Gripping a helical surface that mixes greasy and charged side chains is a chemical balancing act. A binder gains by covering the hydrophobic groups, but any polar group it shuts away from water needs a new partner. Here that surface belongs to the head-tail connector protein of Carnobacterium maltaromaticum, and the binder is a 92-residue miniprotein.

The target sequence: MGEKDLERIKNYVKVDHDFDDDLLQEQYELAEQEIIDSVDRKADINEMREIKQFNYAALILTKHFYDNRGVVSSQNMLKISHSYATLVQKIRGLWYVDH

The starting binder: SEEAEKKAKKIFKKLAKAYGIPFSENLARLLLLMVKHGIKNGVSPEDIKKAIKNFFLVFGNVDFEDEDDEEEDEEWEEIDELFDELIKLLAQ

Computed backbone of the complex, before any changes:
């Protein structure tokens, strides 16, 4: 994952320091794999990355785990859950049209 | 430690089953990263436990809005013990 990708992640999560760069990178990569496993385990990640909803879902999941690194907000948790589930269903629809 | 992470993974499987979540290696690793980062930054065990519970509420199929006090208390005590064990293992 390149420096441009990390900067995009940090802007979405609203992190303005470098202390957690490795953590954010690992969380984002795991988030991508989780979405792929939820849609099609054998999907090519480069094809998935062409779907805008996939990239956004990976950001949402990354922000969830970063923001909840020991600090709890039940209201934010419910909002993220609904957005993420909606995006996964949209990705499944888009993916199954061509696969 | 690898032994503690293997035990934590087994507890995660039990919690995932209890919350109606299919077991996911990626979600387990995300949870472990979240917990380890909280411990490193001095987050209390109680707040880490709340974060783990919120994870399972967000991704689970359990409805907490319909509370039948006696039956839910017993189920939550068993689940709460699993959360306590998980935190103890990850704090090592």
């Amino acid at each position: 994952m390149g420096e441009k990708d990390l900067e995009r992640i940090k802007n979405y999560v609203k992190v303005d320091h470098d202390f957690d760069d490795d953590l954010l990178q690992e969380q984002y990569e795991l988030a991508e794999q989780e979405i792929i496993d939820s849609v099609d385990r054998k999907a090519d990640i480069n094809e998935m990355r062409e779907i805008k909803q996939f990239n956004y879902a990976a950001l949402i999941l990354t922000k969830h785990f970063y923001d909840n690194r020991g600090v709890v907000s039940s209201q934010n948790m419910l909002k993220i859950s609904h957005s993420y589930a909606t995006l996964v269903q949209k990705i499944r629809g888009l993916w199954y049209v061509d696969h | 430690s690898e032994e503690a992470e293997k035990k934590a993974k087994k507890i995660f499987k039990k919690l995932a089953k209890a919350y109606g979540i299919p077991f996911s290696e990626n979600l387990a690793r995300l949870l472990l990263l979240m917990v380890k980062h909280g411990i490193k930054n001095g987050v209390s065990p109680e707040d880490i436990k709340k974060a783990i519970k919120n994870f399972f509420l967000v991704f689970g199929n359990v409805d907490f809005e319909d509370e039948d006090d006696e039956e839910e208390d017993e189920e939550w005590e068993e689940i709460d013990e699993l959360f306590d064990e998980l935190i103890k293992l990850l704090a090592q």

The binder docks mainly through its second and third helices. Helix 2 runs past the target's Leu23, Leu30 and several acidic residues, while helix 3 meets Leu61, Phe65, Met77 and Tyr84. A script picks the swaps, and each variant is built on the current lead and compared with it. The structures and binding effects, however plausible, are all computed rather than measured.

How does R29N/L31A compare with the starting design? It is predicted to underperform. The binder's Arg29 lies against the target's Leu30, and its Leu31 grazes the target's Phe65. Both swaps shorten a side chain and may give up packing, but the variant has no reliable docked structure, and their effects can't be separated.

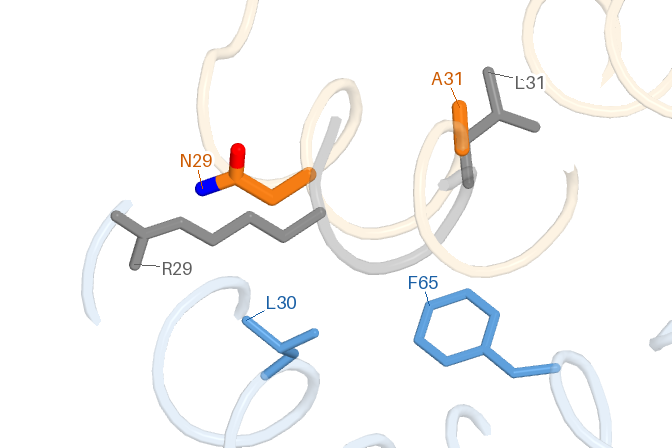
R29N/L31A near the target's Leu30 and Phe65, with old side chains in gray, new ones in orange and target residues in blue. Throughout, dashed lines are the polar contacts of just the one model drawn; the description keeps to bonds found in a majority of the models.

Weaker or stronger: the binder with L33R? Weaker, by prediction, with no convincing placement on the target. The binder's Leu33 rests on the target's Leu23 and Glu26. Arginine could in principle pair with that glutamate, but a compact hydrophobic cover seems to be worth more here.

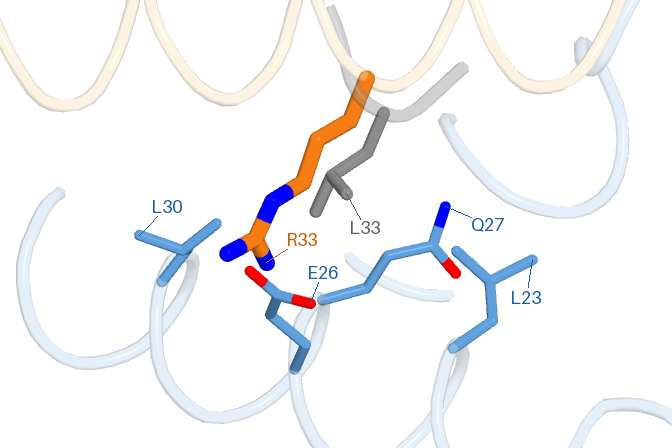
L33R laid onto the earlier design's pose, beside the target's Leu23, Glu26, Gln27 and Leu30.

Which bin does D47H fall into: stronger, weaker or no change? No real change is predicted. The binder's Asp47 only brushes the target's Gly70, whereas histidine leans on Val71. That contact at the rim apparently adds little, and the lead keeps its aspartate.

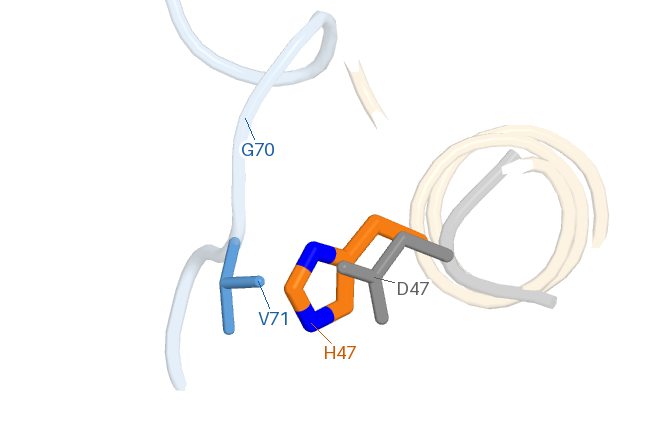
D47H next to the target's Gly70 and Val71.

Is V43S likely to make the binder stickier? No, it is predicted to be less sticky, and its docking becomes uncertain. Val43, in a binder loop, sits against the target's Gly70. Glycine leaves its backbone open to close packing, which a small, polar serine probably supplies less well.

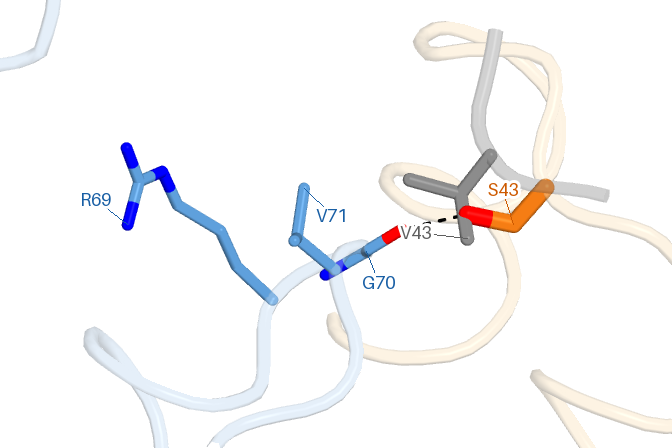
V43S by the target's Arg69, Gly70 and Val71.

Is V58F expected to enhance or reduce affinity? It is expected to enhance it, and becomes the current lead. On binder helix 3, Val58 reaches the target's Met77 and Ser81. Phenylalanine keeps both, extends to Leu61, His64, Ile80 and Tyr84, and hydrogen bonds to Ser81 through its backbone. The ring seems to fill a largely hydrophobic pocket that valine leaves partly empty, outweighing a little lost packing at the binder's Met34 and Phe59.

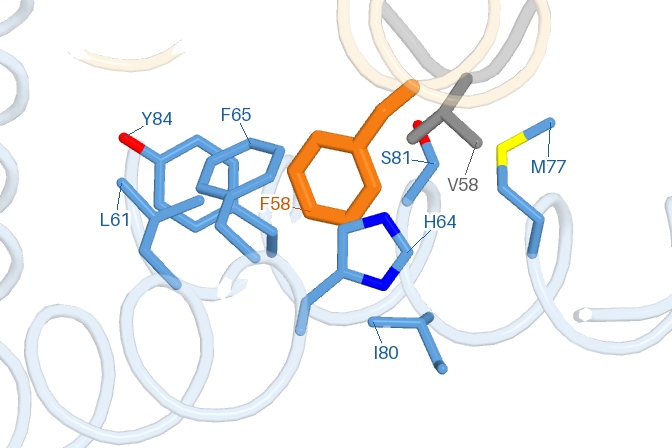
V58F among the target's Leu61, His64, Met77, Ile80, Ser81 and Tyr84.

How does G38Q measure up to the current lead? It is predicted to outperform it, and the swap is carried forward. The binder's Gly38 makes no lasting contact, but glutamine reaches across to hydrogen bond with the backbone of the target's Asn68. Replacing glycine may also steady helix 2.

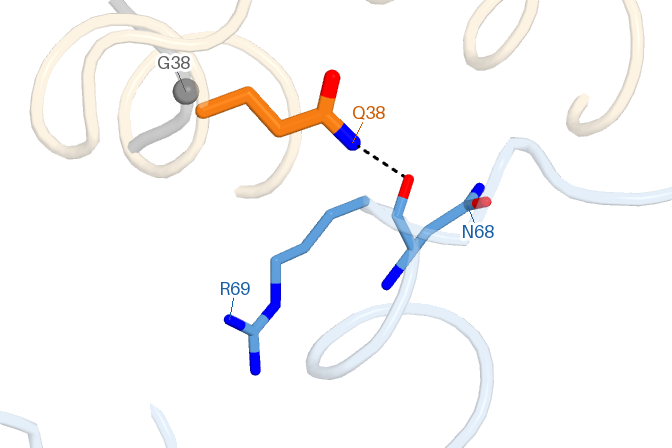
G38Q facing the target's Asn68 and Arg69.

Does L30Q/F55Y/L57E/F64L come out weaker or stronger? Far weaker in the prediction, with no dependable binding pose. In the lead, Leu30 touches the target's Gln27, Leu30 and Phe65, while Phe55 meets Phe65, Leu57 meets Met77 and Phe64 meets Leu78. Adding polar groups to so much greasy contact is a plausible cause, though no single swap can be blamed.

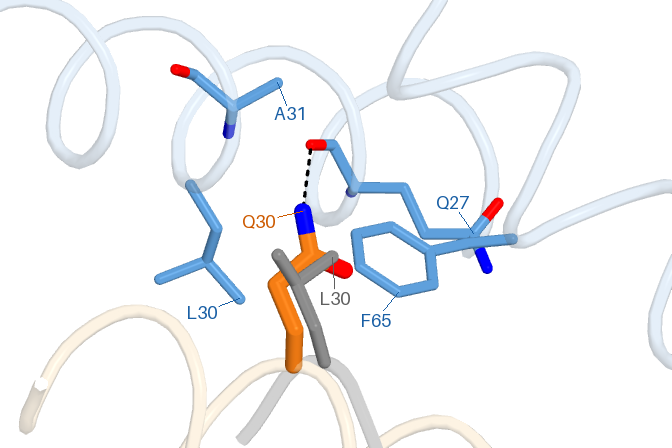
The L30Q swap amid the target's Gln27, Leu30, Ala31 and Phe65.

Where does M34L belong: stronger, weaker or unchanged? Among the weaker binders, by a large predicted margin. The binder's Met34 packs against the target's Asn68, whereas leucine shifts to Arg69. One helical turn away, the binder's His37 loses its hydrogen bond to the target's Asp20 and its contact with Tyr66. Branched leucine may fit poorly where flexible methionine can thread, disturbing its neighbours.

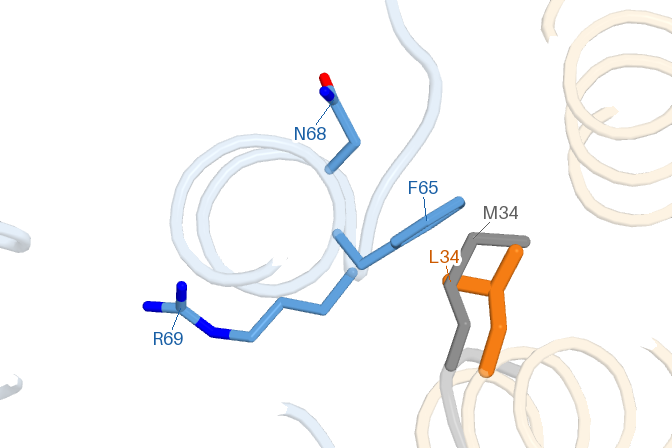
M34L beside the target's Phe65, Asn68 and Arg69.

Should A4I/M34L make the binder stickier? No, the model makes it less sticky. Binder position 4, on helix 1, stays off the target with either residue. Leu34 now touches both the target's Asn68 and Arg69, but the binder's His37 again lets go of Asp20 and Tyr66, and its Arg29 loses a salt bridge to the target's Glu26. The contacts don't clearly explain why this drop is milder than with M34L alone.

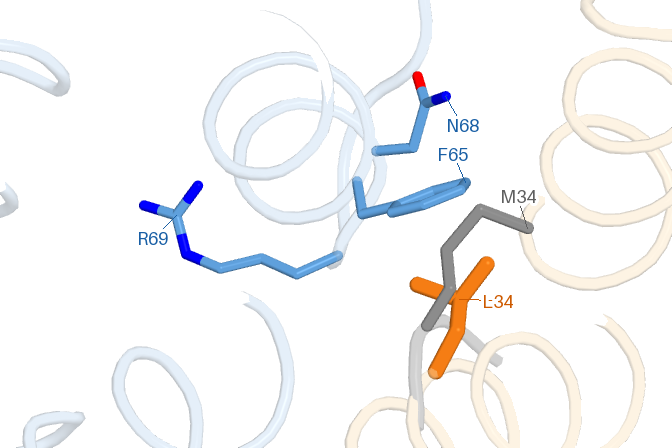
The M34L swap of this pair, with the target's Phe65, Asn68 and Arg69.

Is S24N/F55L/F58M/F64L expected to raise or lower affinity? It is expected to lower it sharply, and no trustworthy complex emerges. The binder's Ser24 hydrogen bonds to the target's Glu34, and the other swaps remove rings from the target's Phe65, the pocket by Tyr84, and Leu78. Losing so much aromatic surface probably hurts, but the individual costs are unknown.

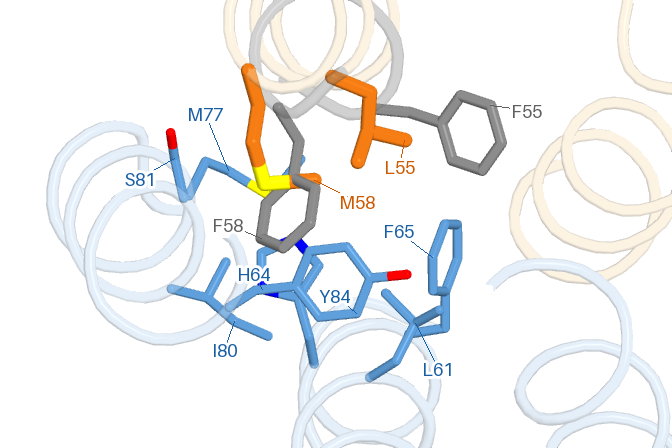
F58M and F55L near the target's Leu61, Phe65, Met77 and Tyr84.

How does A51S/E75V fare against the current lead? It is predicted to fall far short. The binder's Ala51 just skims the target's Asn68, while serine forms hydrogen bonds with it. Binder position 75, on helix 4, has no steady contact before or after. Elsewhere, the binder's Phe59 regains the target's Tyr84 and its His37 loses Tyr66, which hardly explains so large a fall.

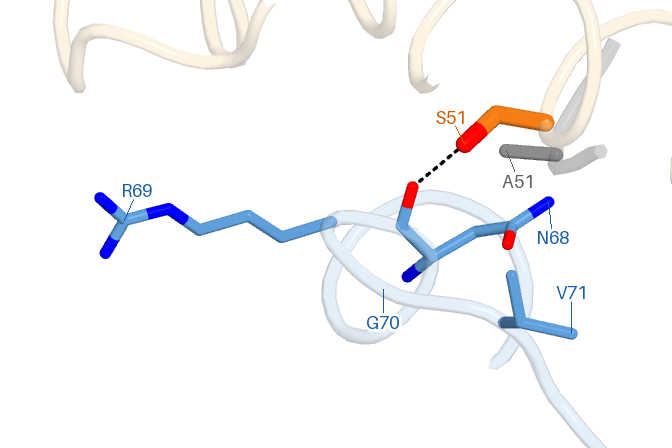
The A51S swap alongside the target's Asn68, Arg69, Gly70 and Val71.

Weaker or stronger: the binder with M34T/Q38H? Much weaker, as modelled. Threonine trades the packing of the binder's Met34 on the target's Asn68 for a hydrogen bond to Gln27. His38 keeps the bond to the target's Asn68 backbone and adds contact with Arg69. As with leucine at 34, the binder's His37 loses the target's Asp20 and Tyr66, and the Arg29 salt bridge goes too. This fits a need for methionine, though Q38H may contribute.

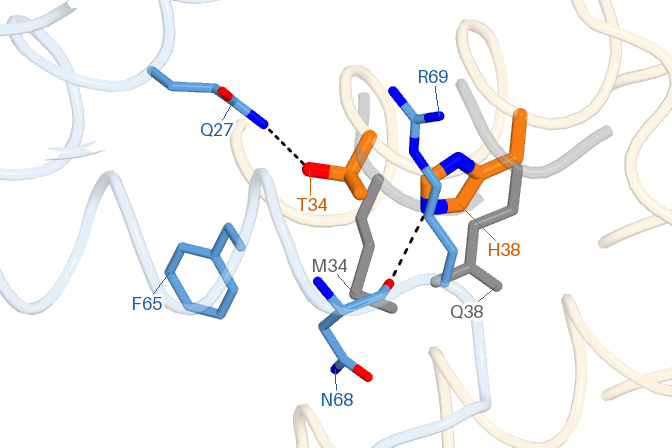
M34T/Q38H with the target's Gln27, Phe65, Asn68 and Arg69.

Which bin takes A51S by itself: stronger, weaker or no change? Far weaker is the prediction, so the serine can cause a large loss without E75V. It again bonds to the backbone of the target's Asn68, and the binder's His37 again loses Tyr66. Perhaps the hydroxyl crowds a tight spot, or its bond fails to repay the cost of leaving water. The contacts don't settle it.

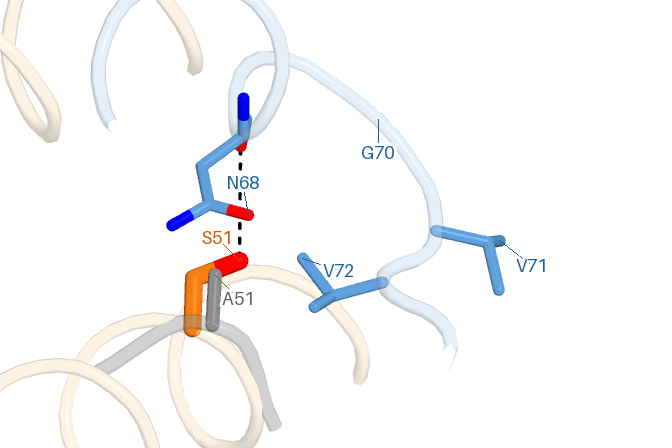
A51S near the target's Asn68, Gly70, Val71 and Val72.

Is L33N/K50P likely to give a stickier binder? No, a far less sticky one is predicted, with no clear docked arrangement. Asparagine replaces the binder's hydrophobic cover over the target's Leu23 and Glu26. Proline replaces a lysine resting on the target's Val71 and, lacking a backbone NH, may distort helix 3. Either could be costly.

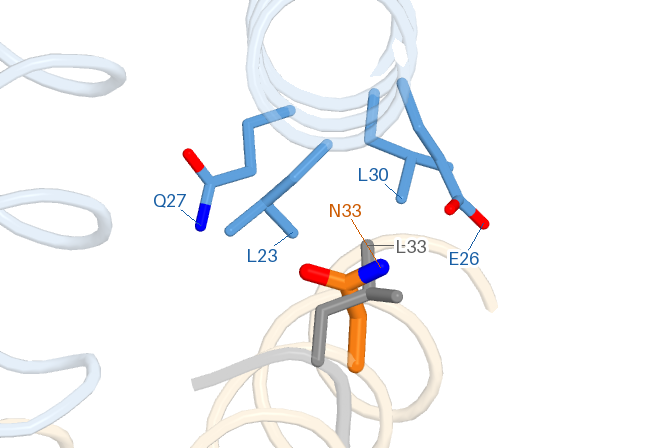
The L33N swap opposite the target's Leu23, Glu26, Gln27 and Leu30.

Is H37W/E81K expected to enhance or reduce affinity? It is expected to enhance it, and both swaps join the lead. Like His37, the binder's Trp37 hydrogen bonds to the target's Asp20 and touches Leu23, but it packs on Arg69 in place of Tyr66. Indole suits this setting, offering an NH to the acid and a broad face to the arginine.

The binder's Met34 also gains contact with the target's Arg69, and its Gln38 moves its bond to that residue's backbone. The Arg29 salt bridge is lost, so neither it nor the Tyr66 contact looks essential. Binder position 81 stays clear of the target, making tryptophan the likelier cause, although it is never tested alone.

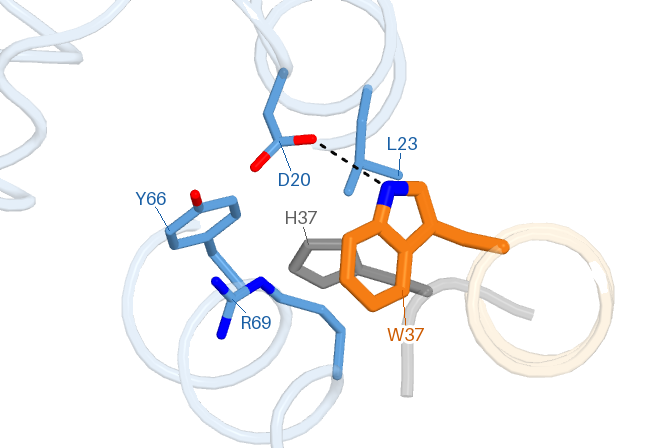
The H37W swap among the target's Asp20, Leu23, Tyr66 and Arg69.

How does D47G/K50R/A51E/F59I compare with the current lead? It is predicted to do far worse, and can't be docked with confidence. In the lead, Asp47 and Lys50 lean on the target's Val71, the Ala51 backbone bonds to Asn68, and Phe59 covers Leu61, Phe65 and Tyr84. Crowding position 51 and removing the ring at 59 are both reasonable suspects.

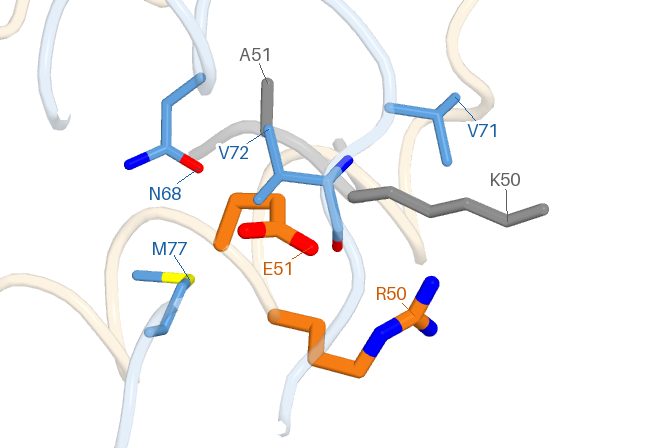
A51E and K50R by the target's Asn68, Val71, Val72 and Met77.

Does L33Y/Q38N/A51S/F59R bind more weakly or more strongly? Far more weakly, by prediction, and its position on the target is unresolved. Tyrosine adds bulk over the target's Leu23, asparagine may be too short to reach the Arg69 backbone, and arginine brings charge to the greasy patch around Phe65. With the already unfavorable A51S present, little can be concluded about those swaps individually.

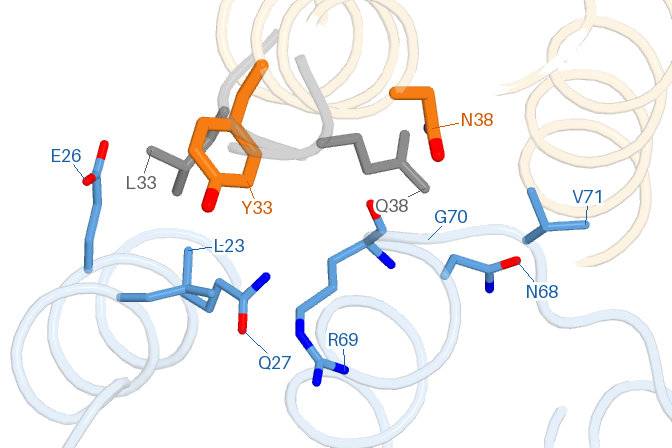
L33Y and Q38N with the target's Leu23, Glu26, Asn68 and Arg69.

Where does A28L/I52M/F55H/L57K land: stronger, weaker or unchanged? It is predicted to be stronger, and becomes the lead. Binder positions 28 and 52 make no steady target contact, so any effect is probably through the fold. His55 keeps a ring against the target's Phe65, while Lys57 mostly withdraws from Met77, which Leu57 packed against. The binder's Asn26 and Asn54 gain hydrogen bonds to the target's Glu34 and Asn68, respectively. A subtle reseating may explain the gain, but no swap can take the credit alone.

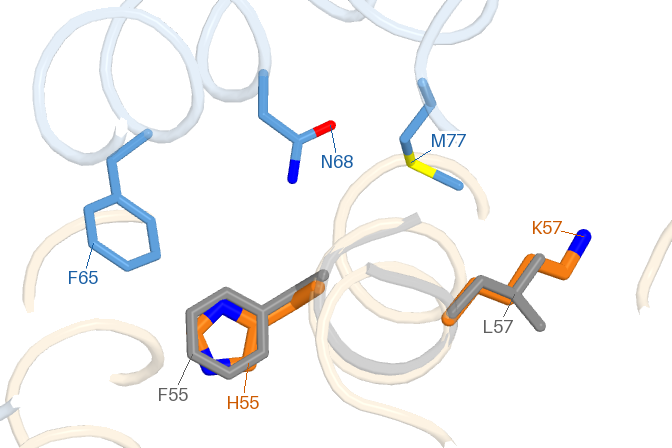
F55H and L57K near the target's Phe65, Asn68 and Met77.

That variant is the best overall, carrying A28L/H37W/G38Q/I52M/F55H/L57K/V58F/E81K. Its interface is confidently modelled, and it is predicted to bind far better than the starting design.

The final binder: SEEAEKKAKKIFKKLAKAYGIPFSENLLRLLLLMVKWQIKNGVSPEDIKKAMKNHFKFFGNVDFEDEDDEEEDEEWEEIDKLFDELIKLLAQ

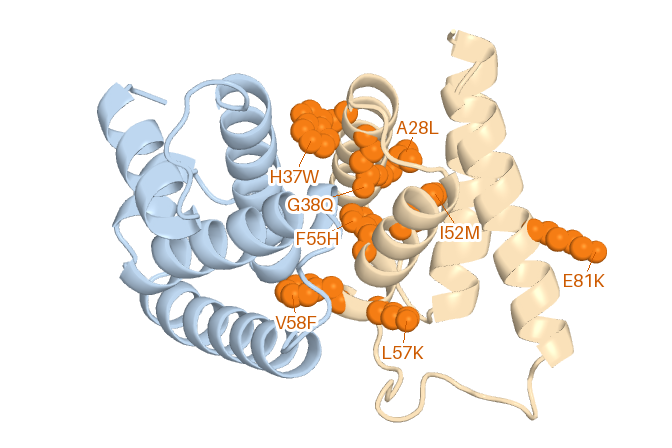
The whole final complex, with the target in pale blue, the binder in pale orange and side chains that differ from the start as orange spheres.

So what does this target want? The predictions favor an aromatic anchor on binder helix 3: Phe58 in the pocket lined by the target's Leu61, His64, Met77, Ile80 and Tyr84, with Phe59 and a ring at 55 against Phe65. On binder helix 2 they favor leucines at 30 and 33, flexible methionine at 34, probably tryptophan at 37 to span the target's Asp20, Leu23 and Arg69, and glutamine at 38 to reach the target backbone. The binder's Ser24 and Asn26 tie down the acidic edge at the target's Glu34 and Asp37, though their contribution is never isolated.

The predictions argue against arginine at binder position 33, leucine at 34, and serine at 43 or 51, where valine and alanine do better. Stripping several interface rings at once also fares badly. Position 47 accepts aspartate or histidine about equally, and a new hydrogen bond is no guarantee of a predicted gain.